Client: The target is a DUF4259 domain-containing protein, or possibly one domain of it, and the binder is a nanobody. What is the site like?

Target sequence: MGAWGYGNFENDIVLDWVEDLLDTQDLRLISESINTVLDDSYLDAATASIAVGAIEILAAMQNRPGTEDYDDELEDWINQHKGQGTNLLVTANEALGKILTISELKELWQESENYEDWVKTIKELEERLIL

Starting nanobody: QVQLVESGGGMVQPGGSLRLSCAASGFYIALSEMSWVRRAPGKGPEWVSVIEGRRGIISYADSVEGRFTISRDNAKNTLYLQMNSLKPEDTALYYCARNLNVYGLSPDYWGQGTQVTVSS

Modelled complex:
């Protein structure tokens, strides 16, 4: 899928990471993506994008999905893990804050006409984590 | 900041070998689609080889398959191109590229290139 907008799953880097996730039975890849954001001194666009996708999946696991369409296989994976990962919500929210303030992903969006829409998308995801 | 620095070019006779290096900084090469692209005199850019993403899936242009080998050392954040059985038509400026295809924002990052010249 190569639909290039500002949605959290609208990039190939995230979709490639999702293929790895679908081969797993645990949350290791989700927790790893979040922790990498928090641990890195330089936050590149690929790392940041993967984390946003992972956090979107985490929110969906809490029955708080966004408006994006998942393919059937990802939806099945999410359903199998519903209610899991609540211990990741606080750190996921912290990671989104860092992505919005200092990341190559932010720099790329700031050079586009869609920066404010992207910020709104990330803030809506933040709100879905804090319930 | 993203930076790519190619090295290892030079002059070589037909049938010879060279190994190109591309040192990357400002991003993790292991997470990126990385490619080698060349520009022969008077011609536009020609894709040579790509190594894709986390799984490291490799592809080559037909003109170099069997002769060139792309690889990466994730610990050194460095991309390589081993070029064997070089031909005069391989003469070109070789660039390392990061093909960032994020949200339609697609800035391609390129190094300055390293010259490969194959002649008698």
């Amino acid at each position: 899928m190569g639909a290039w907008g500002y949605g959290n799953f609208e990039n190939d880097i995230v979709l490639d990471w999702v293929e790895d996730l679908l081969d797993t039975q645990d949350l290791r890849l989700i927790s790893e993506s979040i922790n990498t954001v928090l641990d890195d001194s330089y936050l590149d666009a690929a790392t940041a994008s993967i984390a946003v996708g992972a956090i979107e999946i985490l929110a969906a696991m809490q029955n708080r999905p966004g408006t994006e369409d998942y393919d059937d296989e990802l939806e099945d994976w999410i359903n199998q893990h519903k209610g899991q990962g609540t211990n990741l919500l606080v750190t996921a929210n912290e990671a989104l804050g860092k992505i919005l303030t200092i990341s190559e992903l932010k720099e790329l969006w700031q050079e586009s006409e869609n920066y404010e829409d992207w910020v709104k998308t990330i803030k809506e995801l933040e709100e879905r984590l804090i319930l | 900041q993203v930076q790519l620095v190619e090295s290892g070019g030079g002059m070589v006779q037909p049938g010879g070998s060279l190994r190109l290096s591309c040192a990357a900084s400002g991003f993790y090469i292991a997470l990126s689609e990385m490619s080698w692209v060349r520009r022969a005199p008077g011609k536009g850019p020609e894709w040579v080889s790509v190594i894709e993403g986390r799984r490291g899936i490799i592809s080559y242009a037909d003109s170099v398959e069997g002769r060139f080998t792309i690889s990466r050392d994730n610990a050194k954040n460095t991309l390589y191109l081993q070029m064997n059985s070089l031909k005069p038509e391989d003469t070109a400026l070789y660039y390392c590229a990061r093909n960032l295809n994020v949200y339609g924002l697609s800035p391609d990052y390129w190094g300055q290139g390293t010259q490969v010249t194959v002649s008698s």

Consultant: It spans the target's N-terminus and several helices and loops, mixing acidic and hydrophobic side chains. Nothing here is measured: structures and outcomes alike come from a prediction model. Numbering is sequential along each chain, not an antibody scheme.

Client: Does the variant with S32Y in CDR1, R54K in CDR2 and V102W in CDR3 show enhanced affinity over the start?

Consultant: Yes, predicted affinity is greatly enhanced, and all three edits carry forward. The starting nanobody has no reliable placement on the target. Now binder Tyr32 rests against target Asp44 and Ala46, hydrogen bonding to Asp44 and the backbone of Ala45 and Ala46. Binder Lys54 lies along target Asp16 and Asp20, forming a salt bridge with the latter. Binder Trp102 nestles among target Gly2, Ala3, Asn11, Ile13, Leu105, Leu108 and Trp109, a largely hydrophobic pocket suited to a big ring. The edits arrive together, so they share the credit.

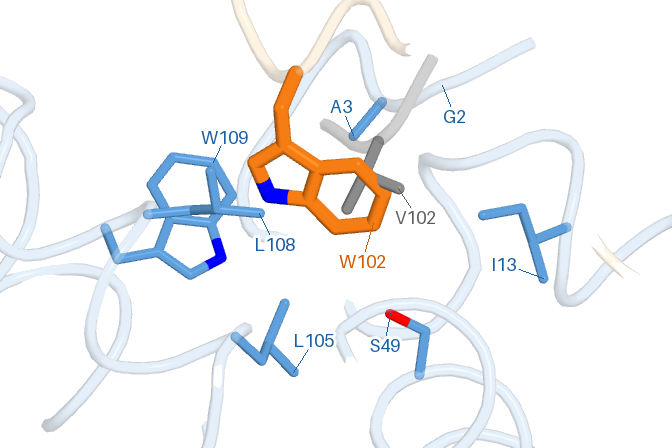
V102W, with the old side chain gray, the new one orange and target residues, including Leu105, Leu108 and Trp109, blue. Throughout, dashed lines are the polar contacts of just the one model drawn; the discussion ignores those that don't recur across predictions.

Client: Does E33D in CDR1 bring about stronger binding than the best design so far?

Consultant: No, predicted binding weakens sharply. Binder Glu33 only grazes target Met1, yet with the shorter aspartate the nanobody cannot be placed with confidence. That faint contact doesn't explain so large a loss. Glu33 stays.

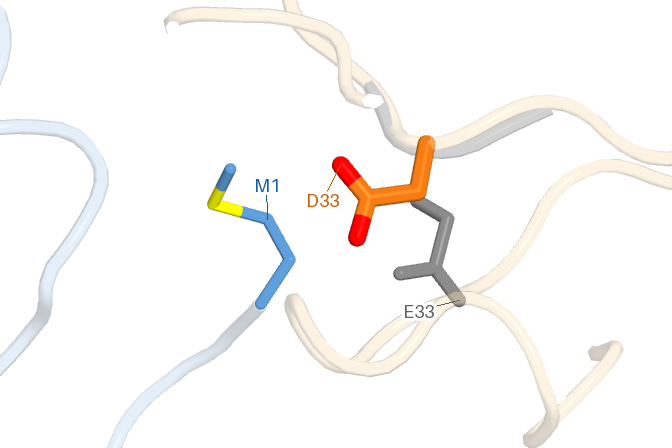
E33D beside target Met1, with the variant laid onto the earlier design's pose.

Client: Will the target be bound less tightly after Y28S in CDR1?

Consultant: No, more tightly, by prediction, so Ser28 is kept. Binder Tyr28 merely brushes target Thr36, Asp40 and Thr47, and serine makes no lasting contact. Perhaps a bulky ring at this edge hinders the fit more than it helps.

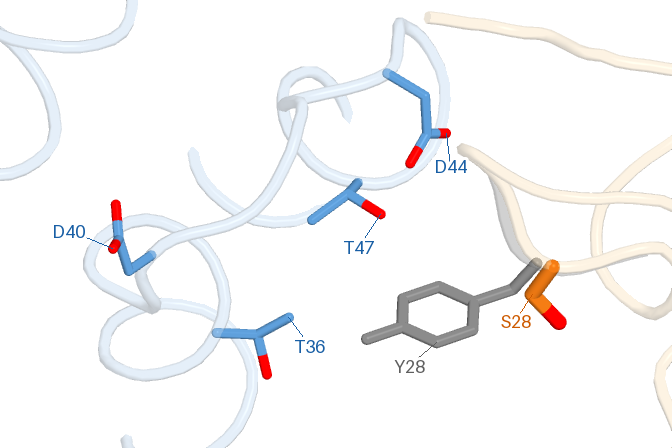
Y28S with target Thr36, Asp40, Asp44 and Thr47.

Client: Does Y32H in CDR1 strengthen binding?

Consultant: No, modelled binding gets much weaker. Binder Tyr32 packs and hydrogen bonds along target Asp44 to Ala46, whereas histidine leaves no dependable binding arrangement. Its smaller ring probably cannot reach the same partners, and Tyr32 stays.

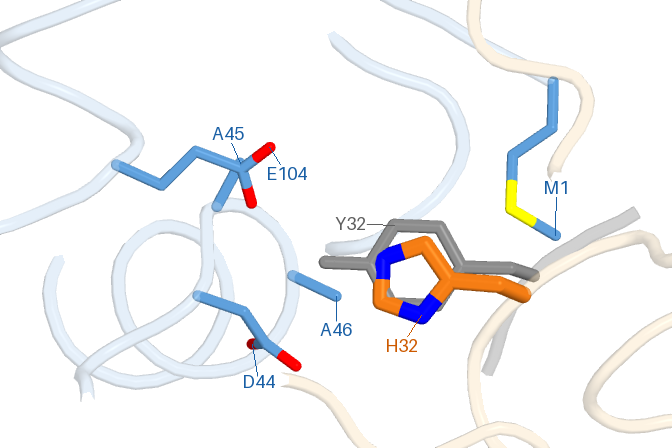
Y32H with target Asp44, Ala45 and Ala46.

Client: Could P107S in CDR3 weaken the interaction?

Consultant: Unlikely; it is predicted to strengthen it, and Ser107 joins the best design so far. Binder Pro107 sits against target Leu108, while serine only skims Glu104 and Leu108. The contacts don't explain the gain, though removing proline's backbone constraint may let the loop settle better.

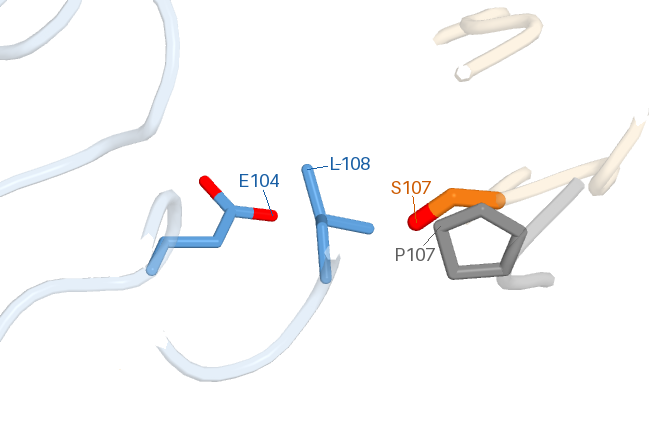
P107S with target Glu104 and Leu108.

Client: Does combining F27H in CDR1 with N101P and Y103L in CDR3 enhance affinity?

Consultant: No, computed affinity is greatly diminished, and none is kept. Binder His27 lies against target Asp44 as Phe27 does. Binder Asn101 forms backbone-to-backbone hydrogen bonds with target Met1 and Ala3, which proline, lacking an amide hydrogen, loses. Binder Leu103 retains Tyr103's backbone bond to target Ala3 and its contact with Trp4 and Trp109, but loses Gly5 and Asn114. Binder Lys54 also loses its packing against target Asp16 and Asp20. Proline is a plausible culprit, but its effect isn't isolated.

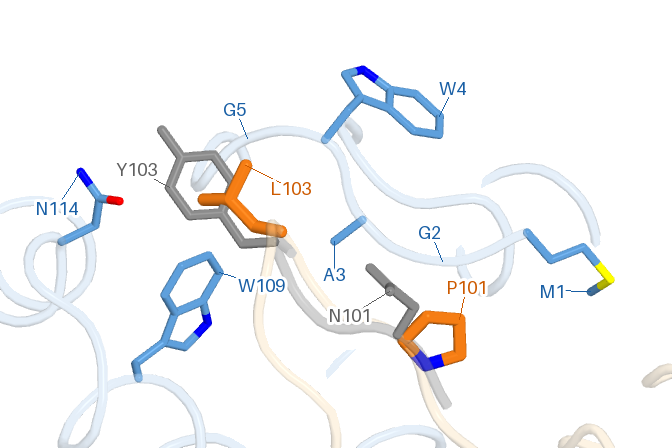
Y103L and N101P with target Met1 through Gly5, Trp109 and Asn114.

Client: Does N101H in CDR3 bring about stronger binding?

Consultant: No, predicted binding roughly matches the best design so far, so Asn101 stays. Histidine makes the same backbone bonds with target Met1 and Ala3, suggesting that this position works mainly through its main chain.

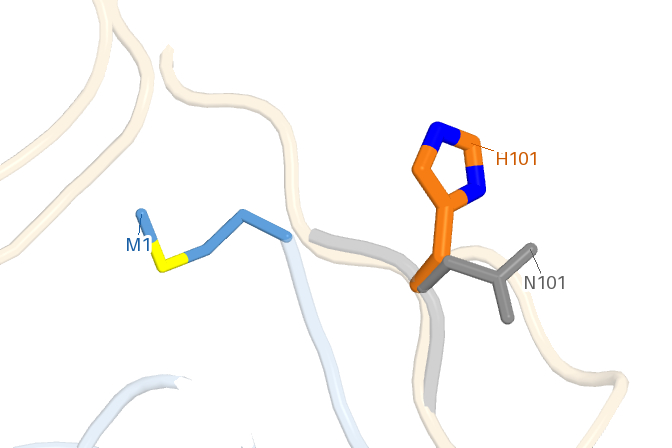
N101H beside target Met1.

Client: Will the target be held less tightly after K54Y in CDR2?

Consultant: Yes, less tightly, according to the prediction. Binder Lys54 forms a salt bridge with target Asp20 and a hydrogen bond to the backbone of Asp16. Tyrosine lies against both, adds contact with target Trp17 and hydrogen bonds to Asp20, but is uncharged. This acidic patch seems to prefer a positive charge to extra packing, and Lys54 remains.

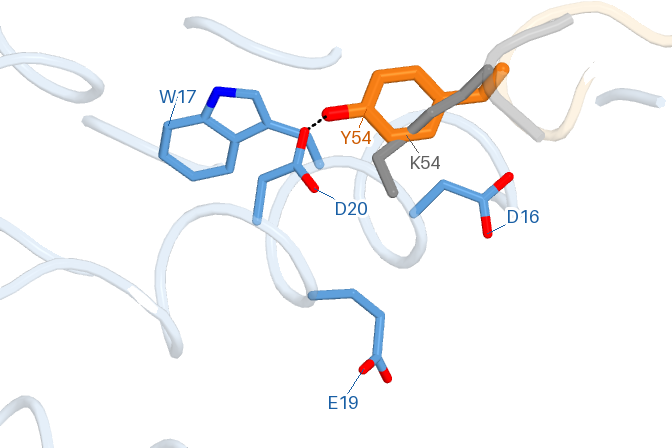
K54Y with target Asp16, Trp17, Glu19 and Asp20.

Client: Does Y103K in CDR3 strengthen binding?

Consultant: No, binding is expected to get weaker, so Tyr103 stays. Lysine preserves the backbone bond to target Ala3 and the contacts with Trp4, Gly5, Trp109 and Asn114. It even adds a hydrogen bond to Asn114, while binder Ser107 gains one to target Glu104. The contacts alone don't account for the loss; an aromatic ring may suit the target's tryptophans better than a flexible, charged chain.

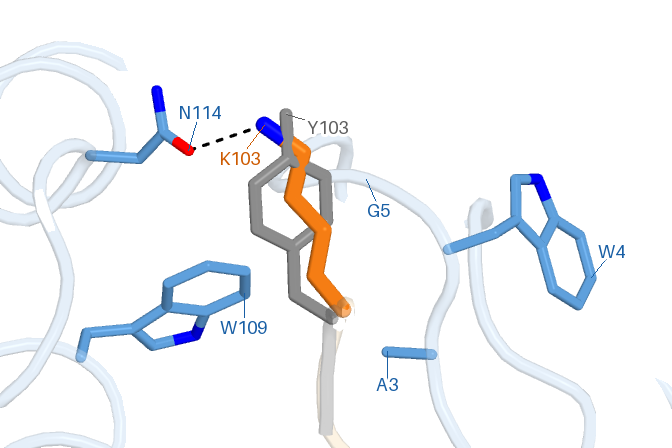
Y103K with target Ala3, Trp4, Gly5, Trp109 and Asn114.

Client: Could W102N in CDR3 weaken the interaction?

Consultant: Yes, it is predicted to weaken it severely, and Trp102 is retained. Asparagine touches target Asn11 and hydrogen bonds to Ser49, but gives up tryptophan's packing against Gly2, Ala3, Leu105, Leu108 and Trp109. The backbone bonds from binder Asn101 and Tyr103 to the target's N-terminus also vanish. Instead, binder Tyr103 bonds to the backbone of target Asn8, and binder Leu105 meets target Leu108 and Trp109. The big ring apparently both fills the pocket and holds its loop in register.

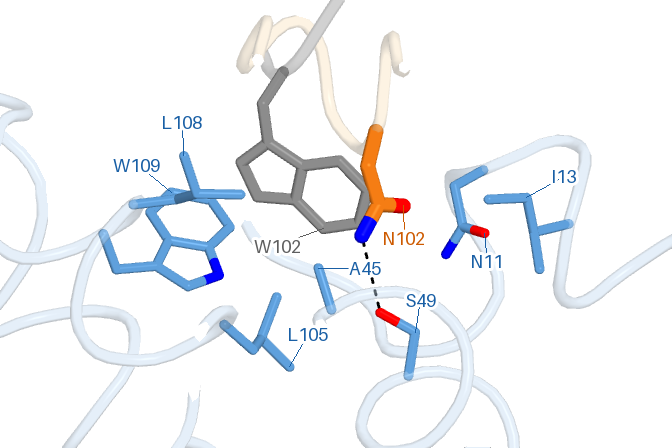
W102N with target Asn11, Ser49, Leu105, Leu108 and Trp109.

Client: Does the N99A variant, in CDR3, show enhanced affinity?

Consultant: No, modelled affinity is far lower. Binder Asn99 has no persistent contact with the target, yet alanine leaves the complex without a reliable arrangement. Interface contacts can't explain this; asparagine may support the loop's shape. It stays.

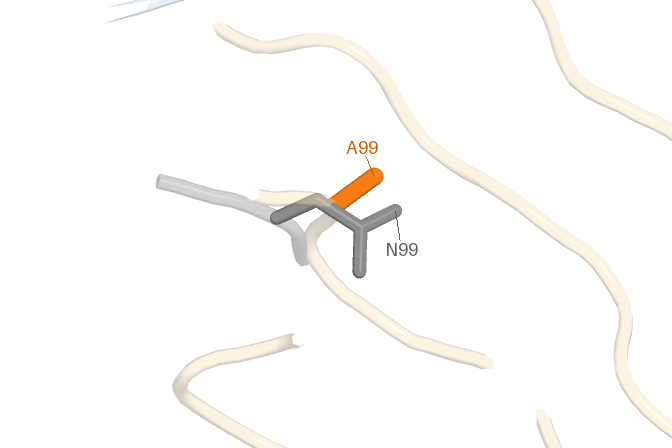
N99A laid onto the earlier design's pose, with no target residue close enough to draw.

Client: Do A30R and E33D in CDR1, with N101D in CDR3, bring about stronger binding?

Consultant: No, predicted binding weakens greatly, and all three are dropped. In the best design so far, Ala30 makes no stable contact, Glu33 rests on target Met1, and Asn101 pairs with the target's backbone. The variant has no convincing placement. E33D is damaging alone in an earlier design and may suffice here, but the other edits could contribute.

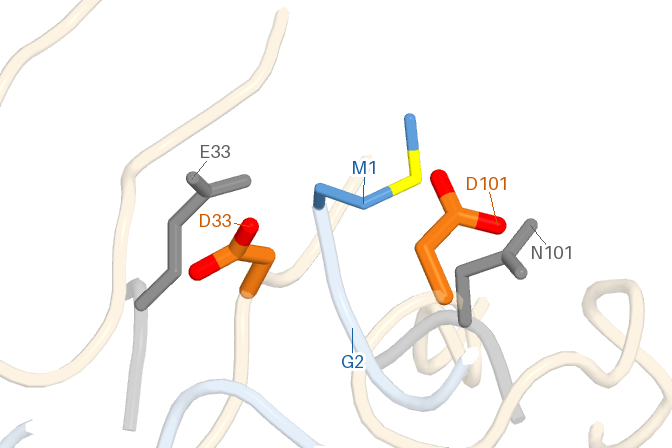
N101D and E33D with target Met1 and Gly2.

Client: Will the target be bound less tightly after W102Y in CDR3?

Consultant: Yes, less tightly in the model, though the loss is smaller than with asparagine. Tyrosine keeps most of the pocket contacts, trades target Gly2 for Ile13 and hydrogen bonds to Ser49. Nearby, binder Asn101 loses its bond to target Met1, and binder Leu105 leaves target Glu111. Gains elsewhere, including a salt bridge from binder Arg55 to target Asp16, don't compensate. The pocket seems to reward hydrophobic bulk, and Trp102 stays.

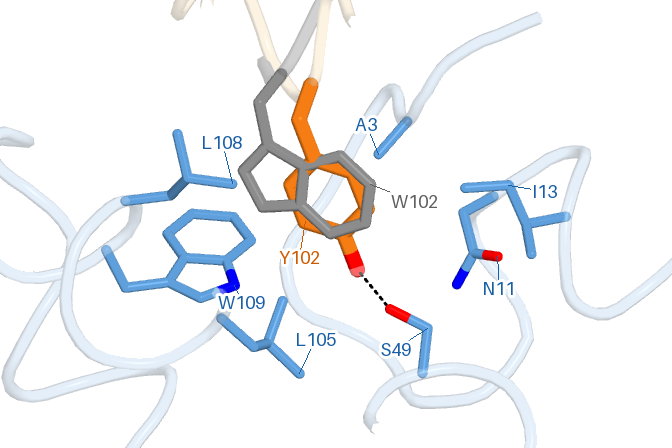
W102Y with target Ile13, Ser49, Leu105, Leu108 and Trp109.

Client: Does Y109A in CDR3 strengthen binding?

Consultant: No, computed binding stays about the same, so the edit isn't adopted. Binder Tyr109 just grazes target Glu104, and alanine has no regular partner. Binder Leu100 gains contact with target Met1, while binder Trp102 loses target Asn11. The ring at 109 appears to contribute little.

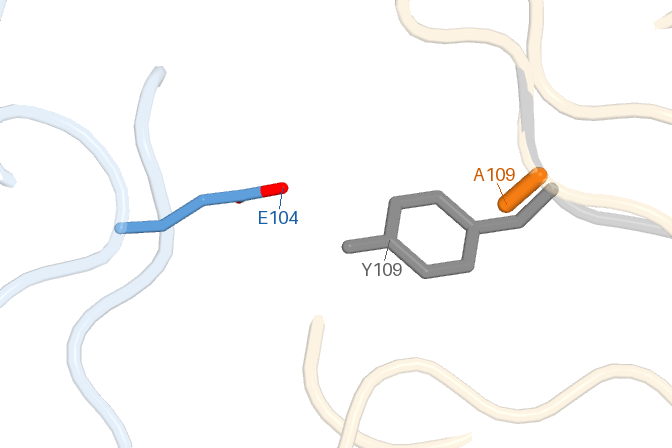
Y109A beside target Glu104.

Client: Could I29F and E33D in CDR1, together with N101D in CDR3, weaken the interaction?

Consultant: Yes, a large weakening is predicted, and none carries forward. Binder position 29 makes no sustained contact either way. Binder Asp33 still rests on target Met1 and adds a hydrogen bond to its backbone, while binder Asp101 keeps the backbone bond to target Ala3 but loses that to Met1. Binder Ser28 gains bonds to target Asp44 and Thr47, and binder Lys54 loses packing against target Asp20. Added negative charge may suit this acidic target poorly, but E33D is also suspect, and the effects can't be separated.

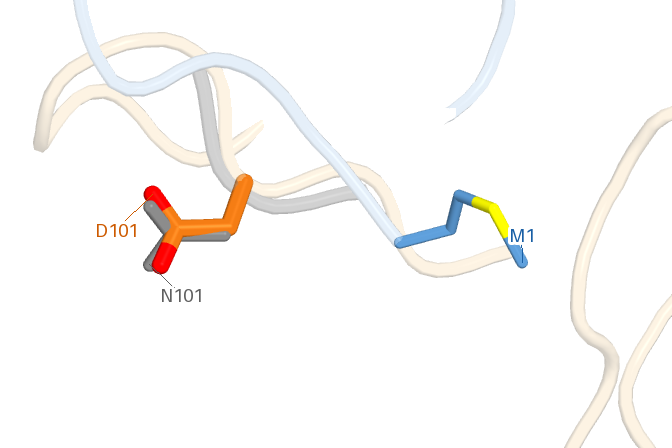
N101D beside target Met1.

Client: Does the R98G variant, in CDR3, show enhanced affinity?

Consultant: No, predicted affinity falls steeply, so Arg98 stays. It forms a salt bridge with target Glu104, and with glycine the nanobody has no trustworthy placement. Losing the charge pair is a likely cause, possibly along with a floppier loop base.

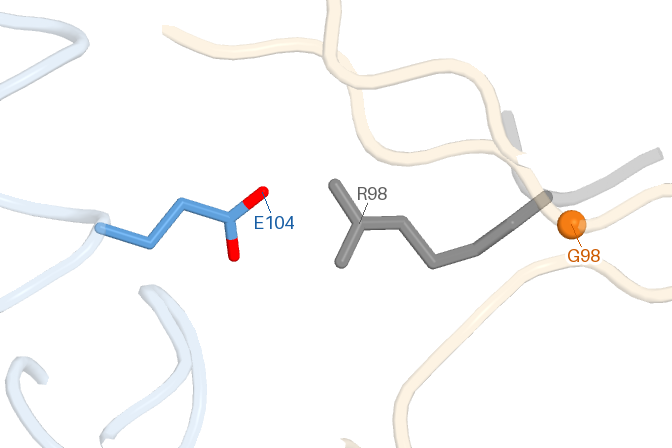
R98G beside target Glu104.

Client: Which design is best overall?

Consultant: The one carrying Y28S, S32Y, R54K, V102W and P107S. It is predicted to bind far better than the start, with moderate confidence in its interface.

Final nanobody: QVQLVESGGGMVQPGGSLRLSCAASGFSIALYEMSWVRRAPGKGPEWVSVIEGKRGIISYADSVEGRFTISRDNAKNTLYLQMNSLKPEDTALYYCARNLNWYGLSSDYWGQGTQVTVSS

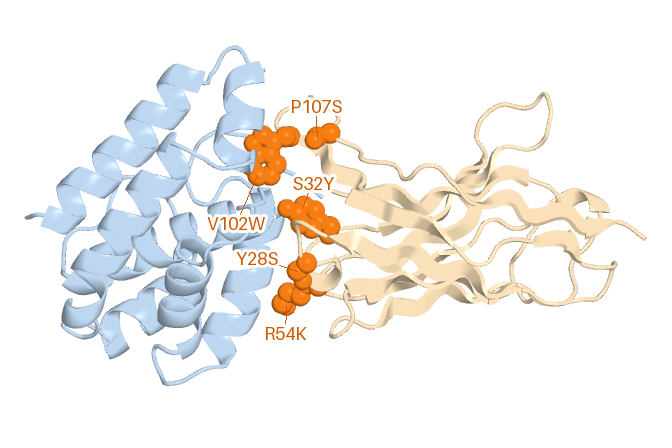
The whole final complex, target pale blue and binder pale orange, with side chains that differ from the start as orange spheres.

Client: So what does this target want from a binder?

Consultant: The predictions favor a CDR3 with tryptophan at 102 filling the hydrophobic pocket, tyrosine at 103 against target Trp4 and Trp109, and a backbone at 101 and 103 that pairs with the target's N-terminus. Asparagine or histidine serves at 101. Around this core, they favor binder Tyr32 bonding to target Asp44, and positive charges at binder 54 and 98 facing target Asp20 and Glu104, respectively. At the binder's edges, serine is preferred to tyrosine at 28 and to proline at 107.

They argue against shrinking the binder's rings at 32 and 102, putting lysine at 103 or removing those positive charges. Proline and aspartate at 101 are doubtful, though seen only alongside other edits. Extra hydrogen bonds don't guarantee a gain, and sparse contact doesn't make a residue expendable: the predictions favor keeping binder Glu33 and Asn99.